# Fitting a minibinder to a strand edge and helices of an OsmC protein

This site on an OsmC family protein from Thermosphaera aggregans poses a mixed chemical problem. A strand edge offers backbone hydrogen bonds amid glutamates, while nearby helices mix polar side chains with greasy methionines and leucines. A binder must cover the nonpolar surface without leaving polar groups unpartnered.

Target sequence: MRLEKMEIPKVEVTAKYTASNPNVVLKARSIVREASELPEFGGVGNDFTPLEYMLASLASCEAFMFGMFAKMLSKKMPIVEISVEGEFGIGEGVKSLRIKYHISGIEEETALAIINQVKTTCPIYNTLVKACEKIFEEVIVKPS

Starting binder, 71 residues: QSAAVRPAPKGKPVAELSPAMKELMKSVAREILAAYKEKHGIDVDLGVDEAKTDKEILRLMTAALQVRLKL

The predicted pose of the binder on its target:
């Protein structure tokens, strides 16, 4: 018997602007967060911008996937730090992304296999691969 | 000690899977399926023995994760 494909539940975020709040209020489930803009774009700059939230969604999705596959493939406790830089054009969307994976606490071969798995499984990465023409990726594994 | 730096191609694996790594990944998938059968009484067939290429192995492990999350 084959396991039926698991459906991913629908997710929803609401964003509310009001004139009395310099930030936009974001809600998902029972969680409240805020988004700001940089001062040069008329914001206070005291929280993530919309573009930074987009990059954070990629970085956090990949970090969670890394942790899950690391637990499946190794008895060690590796650490990953993922940095994502993006260049955006007004009215043009994402012009380029640069993704760096810094991994320690695991053998290089296993680390690379885990990154293979992260890139295969992460829905946000696979969406951005389709949308963004220039993605530069680099995996850095520290000696154990 | 110096860090190893590996450029990775967009949308493609960063490195080939060695035969030993493929067998490890298949072994992990079998352990997950066995745990699922023990807990739920269901034999799930992910085609573990048929997976041969890197792409097939990576797809197998994605499916194995989904099973593991239901344990």
């Amino acid at each position: 018997m084959r396991l039926e494909k698991m459906e991913i539940p629908k997710v929803e975020v609401t964003a509310k602007y009001t004139a009395s709040n310099p930030n936009v209020v974001l809600k998902a489930r029972s969680i409240v967060r805020e988004a700001s803009e940089l001062p040069e774009f008329g914001g206070v700059g005291n929280d993530f911008t919309p573009l930074e939230y987009m990059l954070a969604s990629l970085a956090s999705c990949e970090a969670f996937m890394f942790g899950m596959f690391a637990k499946m493939l190794s008895k060690k406790m590796p650490i990953v730090e993922i940095s994502v830089e993006g260049e955006f054009g007004i009215g043009e969307g994402v012009k380029s992304l640069r993704i760096k994976y810094h991994i320690s606490g695991i053998e290089e071969e296993t680390a690379l296999a885990i990154i293979n798995q992260v890139k295969t499984t992460c829905p946000i990465y696979n969406t951005l691969v389709k949308a963004c023409e220039k993605i530069f990726e680099e995996v850095i594994v520290k000696p154990s | 000690q110096s860090a190893a730096v590996r450029p990775a191609p967009k949308g493609k694996p960063v490195a080939e899977l060695s035969p030993a790594m493929k067998e490890l990944m298949k072994s992990v998938a079998r352990e997950i399926l066995a745990a699922y059968k023990e807990k739920h009484g269901i034999d799930v067939d992910l085609g573990v023995d048929e997976a041969k290429t890197d792409k097939e192995i990576l797809r197998l492990m994605t499916a194995a994760l989904q099973v593991r999350l239901k344990l």

Every structure and outcome here is computed, and none is measured. All substitutions are in the binder, and each variant is compared with the reference, the best design up to that point.

## 1. Leu24 to Phe and Leu65 to Phe

Binder Leu24 grazes target Leu73, while binder Leu65 rests on target Met68, Phe69 and Met72. With both phenylalanines applied, binding is presumably maintained, and the reference stays. Phe24 packs against target Leu73, and Phe65 extends to target Met65 and Thr121. This hydrophobic patch seems to accept rings without rewarding the extra contact.

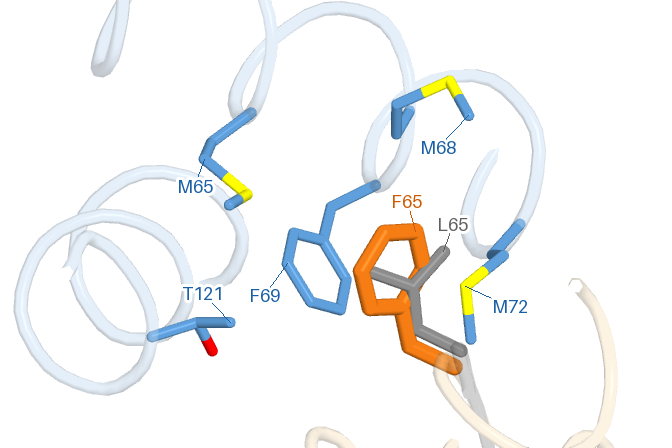
Leu65 to Phe beside target Met65, Met68, Phe69, Met72 and Thr121, with the old side chain gray, the new one orange and target residues blue. In every panel, a dashed line is a polar contact in that particular model; the text goes by what most predictions agree on, which may be fewer bonds.

## 2. Val5 to Phe and Asp45 to Leu

Binder Val5 lies against target Glu138 and Ile140, and the backbone of binder Asp45 hydrogen-bonds to target Met1 and Arg2. Predicted binding of this variant is weaker than the reference's, so it is dropped. It has no reliable placement on the target. Phenylalanine may suit the strand less than valine, or leucine may disturb the loop.

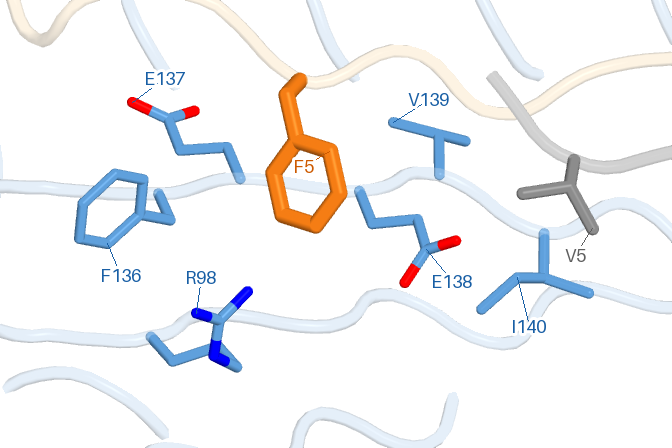
Val5 to Phe, with the variant laid onto the earlier design's pose, near target Glu138 and Ile140.

## 3. Lys70 to Ile

Binder Lys70, in the second helix, leans on target Met6. In the isoleucine variant, recognition of the target is predicted to be intact, and the reference stays. Ile70 makes the same contact, which suggests that lysine's hydrocarbon stem serves here and its charge matters little.

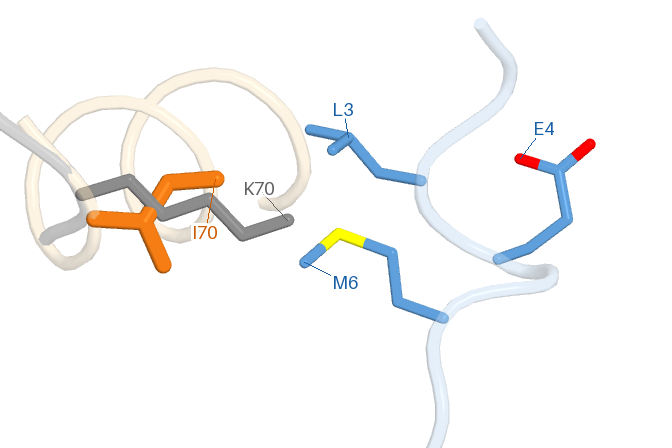
Lys70 to Ile near target Leu3, Glu4 and Met6.

## 4. Lys12 to Glu and Ser18 to Asp

Binder Lys12 hydrogen-bonds through its backbone to target Lys119, and binder Ser18 hydrogen-bonds to target Glu109. With both acids in place, binding is presumably reduced, and neither is kept. The bound arrangement is uncertain. Asp18 would bring a negative charge up to the glutamate, though the charge reversal at binder position 12 could also contribute.

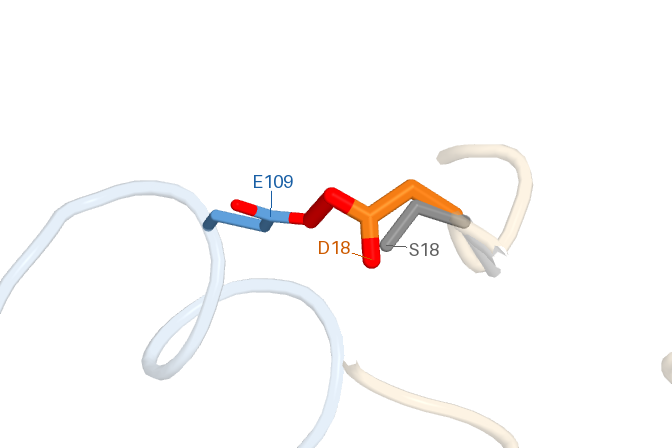
Ser18 to Asp beside target Glu109.

## 5. Leu58 to Arg

Binder Leu58 covers target Asn116, Gln117 and Thr120, with a backbone hydrogen bond to Gln117. The arginine variant's computed binding is on par with the reference's, and leucine stays. Arg58 packs only against target Gln117. Elsewhere, binder Ile32 gains target Met72 while a few loop contacts lapse. This polar stretch of helix apparently does not demand a hydrophobic partner.

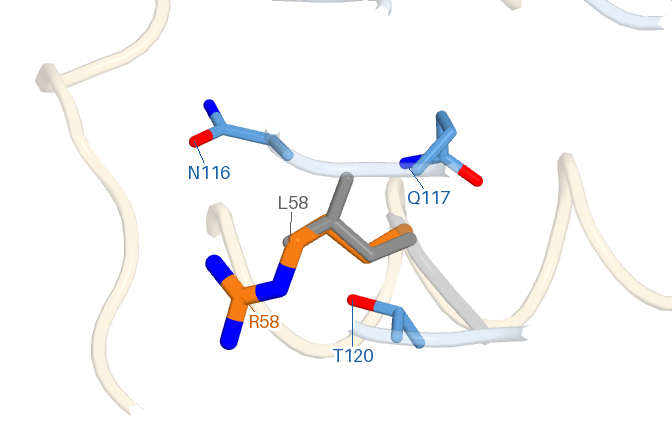
Leu58 to Arg near target Asn116, Gln117 and Thr120.

## 6. Ile32 to Tyr and Ala64 to Gln

Binder Ile32 and Ala64 both just brush target Met72. In this variant, modelled recognition is about the same, so the reference stands. Tyr32 finds no lasting partner and Gln64 still only skims the methionine. Both positions probably lie too near the rim to matter much.

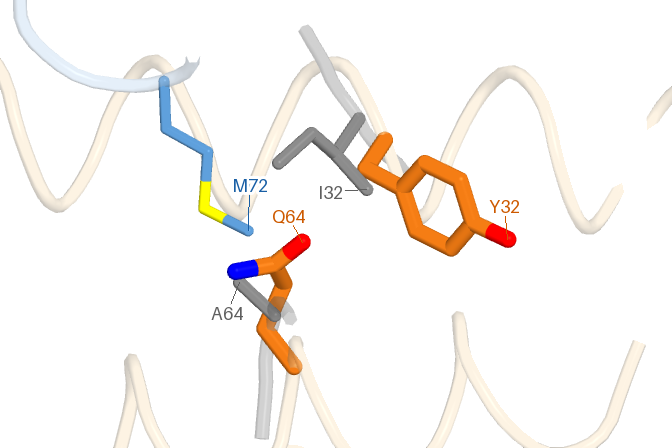
Ala64 to Gln and Ile32 to Tyr near target Met72.

## 7. Ser18 to Val and Leu65 to Ala

Binder Ser18 hydrogen-bonds to target Glu109, and binder Leu65 sits on target Met68, Phe69 and Met72. With valine and alanine applied, binding is expected to fall, and the pair is discarded. No dependable complex emerges. Valine lacks serine's hydroxyl, so, like aspartate earlier, it cannot donate a side-chain hydrogen bond to the glutamate. That is a plausible cause, but the effect of Ala65 cannot be separated from it.

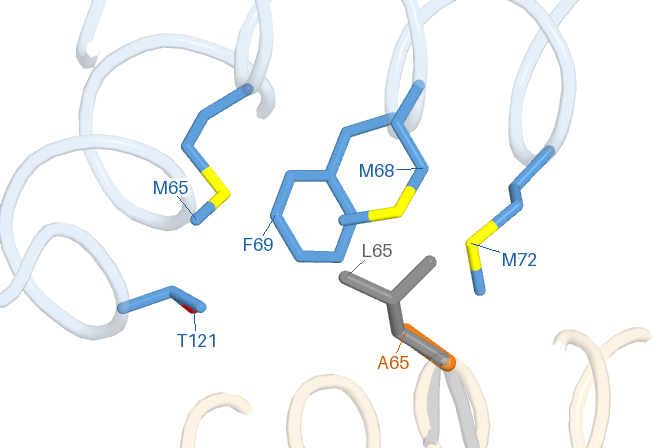
Leu65 to Ala beside target Met65, Met68, Phe69, Met72 and Thr121.

## 8. Lys12 to Arg

Binder Lys12 reaches target Lys119 through its backbone alone. Predicted binding of the arginine variant matches that of the reference, which is retained. Arg12 preserves both the hydrogen bond and the positive charge, so the target probably sees little difference.

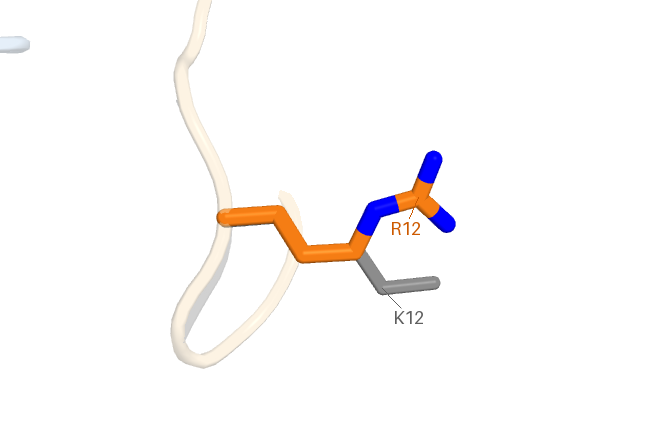
Lys12 to Arg, with no target residue close enough to be drawn.

## 9. Ala8 to Phe

Binder Ala8 pairs backbone to backbone with target Glu137 and packs against it. In the phenylalanine variant, predicted recognition is poorer, and alanine stays. Phe8 keeps the pairing and adds target Val139, but binder Val14 loses that same valine, and binder Pro9 loses its backbone hydrogen bond to target Lys119. The ring seems to wedge the following loop out of position.

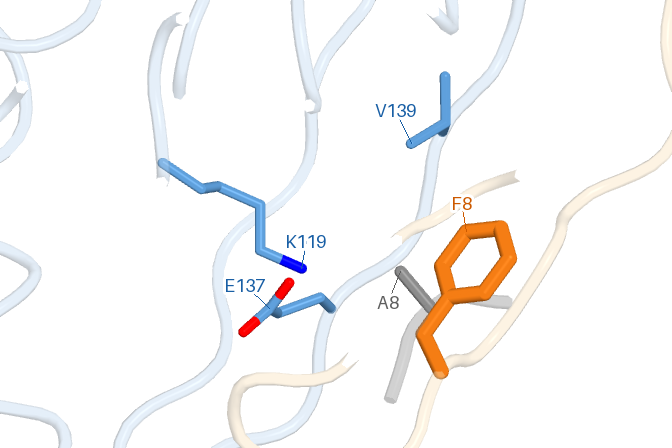
Ala8 to Phe among target Lys119, Glu137 and Val139.

## 10. Arg6 to Tyr and Leu17 to Tyr

Binder Arg6 forms a salt bridge with target Glu108, packs on target Leu112 and Val139, and pairs with the Val139 backbone. Binder Leu17 touches target Ala113. With both tyrosines applied, binding is presumably enhanced, and this variant becomes the reference.

Tyr6 keeps the backbone pairing, lies against target Glu108 and Leu112, and replaces the salt bridge with a hydrogen bond. Tyr17 spans target Ala113 and Asn116, hydrogen-bonding to the latter. A ring tipped with a hydroxyl plausibly suits these half-polar surfaces, though either tyrosine could account for the gain. A few contacts lapse elsewhere, including the hydrogen bond from binder Thr62 to target Gln117.

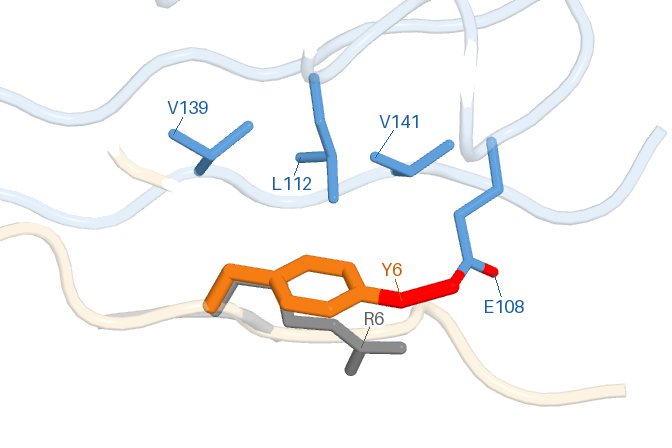
Arg6 to Tyr among target Glu108, Leu112, Val139 and Val141.

## 11. Ala3 to Ile and Tyr36 to Gly

Binder Ala3 hovers by target Ile140 through Pro143, and binder Tyr36 packs on target Leu3. Computed binding of this variant is weaker than the reference's, so it is set aside. Ile3 remains only loosely in touch, Gly36 holds no contact, and binder Leu65 and Arg68 both lose target Met72. Glycine may loosen the first helix as well as removing the ring, although it is not tested alone.

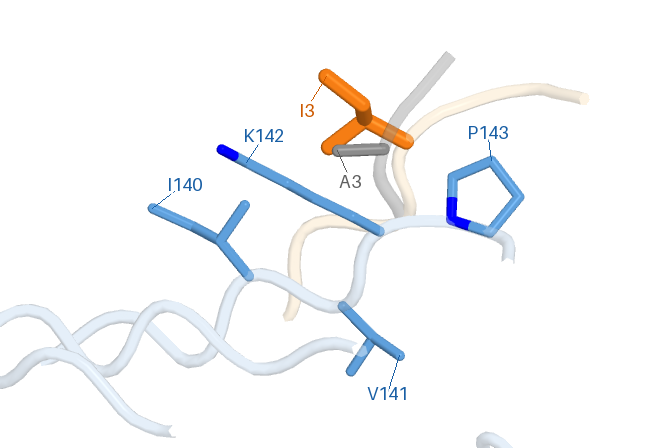
Ala3 to Ile near target Ile140, Val141, Lys142 and Pro143.

## 12. Ala8 to Glu and Thr62 to Leu

Binder Ala8 pairs with the backbone of target Glu137, and binder Thr62 rests on target Thr121. In this variant, predicted recognition is far poorer, and neither substitution survives. Its position on the target is unresolved. Glu8 would add bulk where phenylalanine already fared poorly, and put one acid beside another. Leu62 may also crowd the target helix.

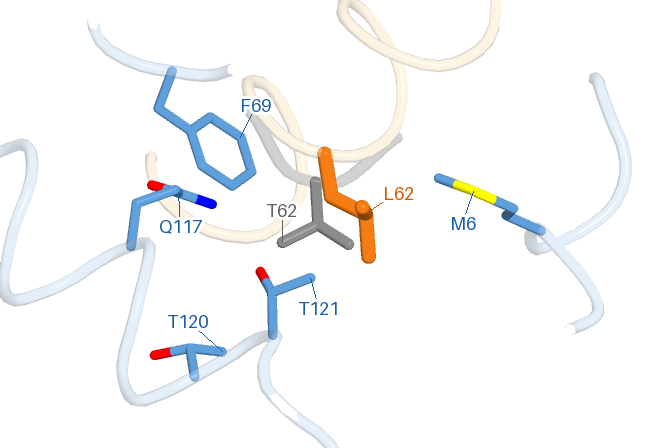
Thr62 to Leu near target Met6, Phe69, Gln117, Thr120 and Thr121.

## 13. Leu58 to Asn

Binder Leu58 now packs on target Asn116 and Gln117, with its backbone bonded to Gln117. With asparagine applied, binding is presumably maintained, and the reference is unchanged. Asn58 hydrogen-bonds to target Gln117 and touches Thr120, while binder Tyr17 and Thr62 each gain a hydrogen bond. Such bonds may simply replace ones made to water, yielding little net benefit.

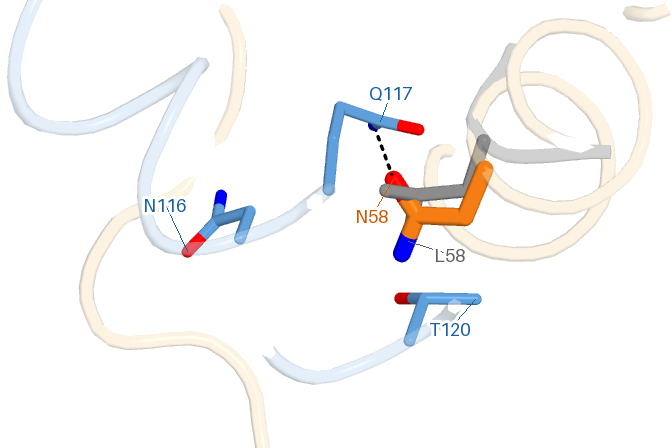
Leu58 to Asn near target Asn116, Gln117 and Thr120.

## 14. Pro7 to Tyr

Binder Pro7 sits in the strand, scarcely reaching target Glu137 and Glu138. The tyrosine variant's predicted binding is stronger than the reference's, and it takes over that role. Tyr7 packs against target Glu138 and binder Ala8 regains its packing on target Glu137, though binder Pro13 and Val14 each lose a contact. The ring probably helps by covering the glutamate's stem, and replacing proline may let the strand extend more naturally.

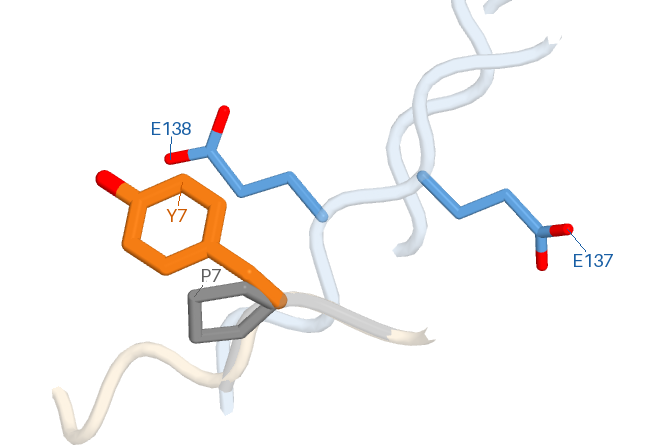
Pro7 to Tyr beside target Glu137 and Glu138.

## 15. Ala4 to Thr and Arg68 to Trp

Binder Ala4 pairs with the backbone of target Val141, and binder Arg68 lies on target Met72. In this variant, modelled recognition is intact, and the reference stays. Thr4 adds packing and a hydrogen bond to target Glu108, while Trp68 spreads over target Met68, Lys71 and Met72. Small losses elsewhere may offset these gains, but the contacts offer no clear explanation.

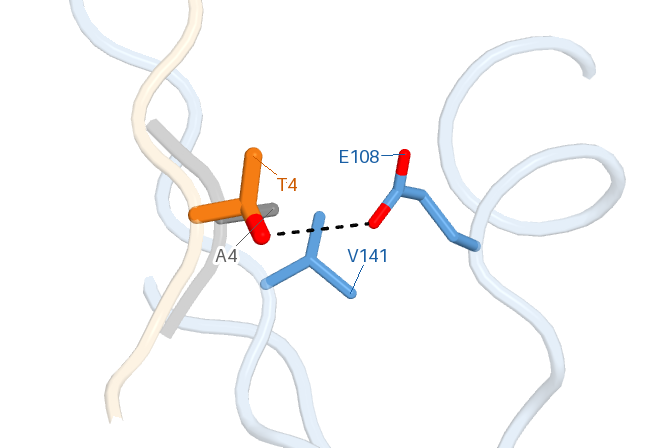
Ala4 to Thr beside target Glu108 and Val141.

## 16. Ala8 to Glu and Leu58 to Val

Binder Ala8 lies snugly against target Glu137, and binder Leu58 against target Asn116 and Gln117. With glutamate and valine applied, binding is expected to drop sharply, and the pair is rejected. No trustworthy pose results. Glu8 is the likelier cause, since it appears in both steep declines and binder position 58 has tolerated other residues. Still, valine is a poor helix former and could contribute.

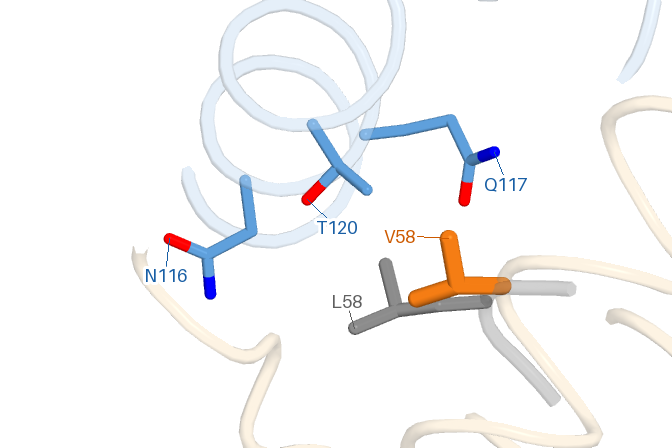
Leu58 to Val near target Asn116, Gln117 and Thr120.

## 17. Gln1 to Leu and Lys12 to Val

Binder Gln1 packs on target Pro143, and the backbone of binder Lys12 bonds to target Lys119. This variant's computed binding is weaker than the reference's, so it is not kept. Leu1 only grazes the proline. Val12 keeps its hydrogen bond, but binder Pro9 loses its own to target Lys119, and binder Ala8 and Lys10 lose packing. The loop may prefer a long, basic residue at position 12, though Leu1 could share responsibility.

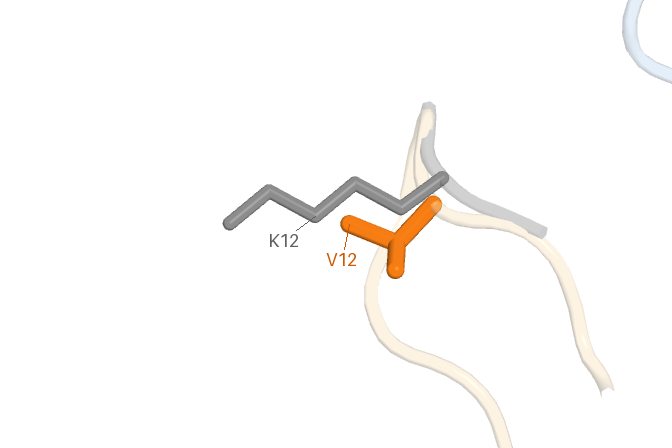
Lys12 to Val, with no target residue near enough to be drawn.

## 18. Ala3 to Asp and Leu65 to Ser

Binder Ala3 makes only glancing contact with target Ile140 through Pro143, while binder Leu65 rests on target Met68, Phe69 and Met72. In this variant, predicted recognition is better, and it becomes the reference. Asp3 packs on target Ile140 and Lys142 and forms a salt bridge with the lysine, a plausible but unisolated source of the gain. Ser65 still touches all three of leucine's partners, so a large hydrophobic side chain appears dispensable there.

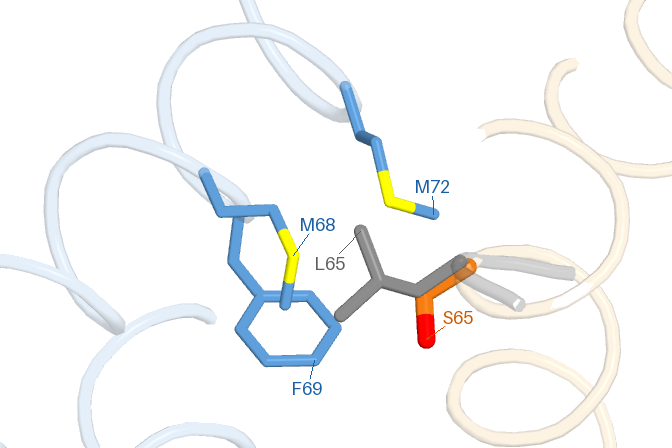
Leu65 to Ser beside target Met68, Phe69 and Met72.

## The resulting design

The best design overall carries Ala3 to Asp, Arg6 to Tyr, Pro7 to Tyr, Leu17 to Tyr and Leu65 to Ser. It is predicted to bind far better than the starting design, with a confidently modelled interface.

Final sequence: QSDAVYYAPKGKPVAEYSPAMKELMKSVAREILAAYKEKHGIDVDLGVDEAKTDKEILRLMTAASQVRLKL

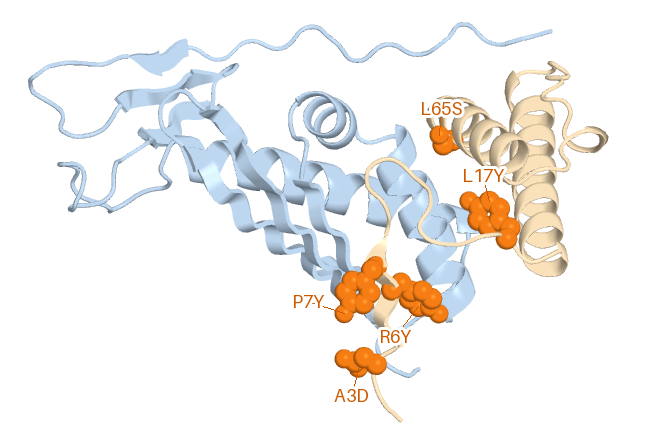
The whole final complex, with the target pale blue, the binder pale orange and side chains that differ from the start as orange spheres.

## What this target wants from a binder

The predictions favor a strand whose positions 4, 6 and 8 pair with the backbones of target Val141, Val139 and Glu137. Tyrosine at binder position 7, against target Glu138, is the one benefit shown in isolation. Also favored, each as half of a pair, are aspartate at 3 facing target Lys142, tyrosine at 6 over target Glu108 and Leu112, and tyrosine at 17 beside target Asn116.

The binder loop after the strand anchors its backbone to target Lys119, Tyr125 and Asn116. There the predictions support keeping lysine or arginine at 12 and serine's hydroxyl at 18, facing target Glu109. The binder helices cover target Met68, Phe69, Met72 and Gln117 and look more permissive: positions 58, 65, 68 and 70 accept quite different side chains, and added bulk brings no clear gain.

The clearest thing to avoid is a bulky or acidic residue at binder position 8, where alanine is favored. On evidence from paired substitutions only, the predictions also caution against Phe5, Gly36, Leu45 and Leu62 in the binder, and against giving up Ser18.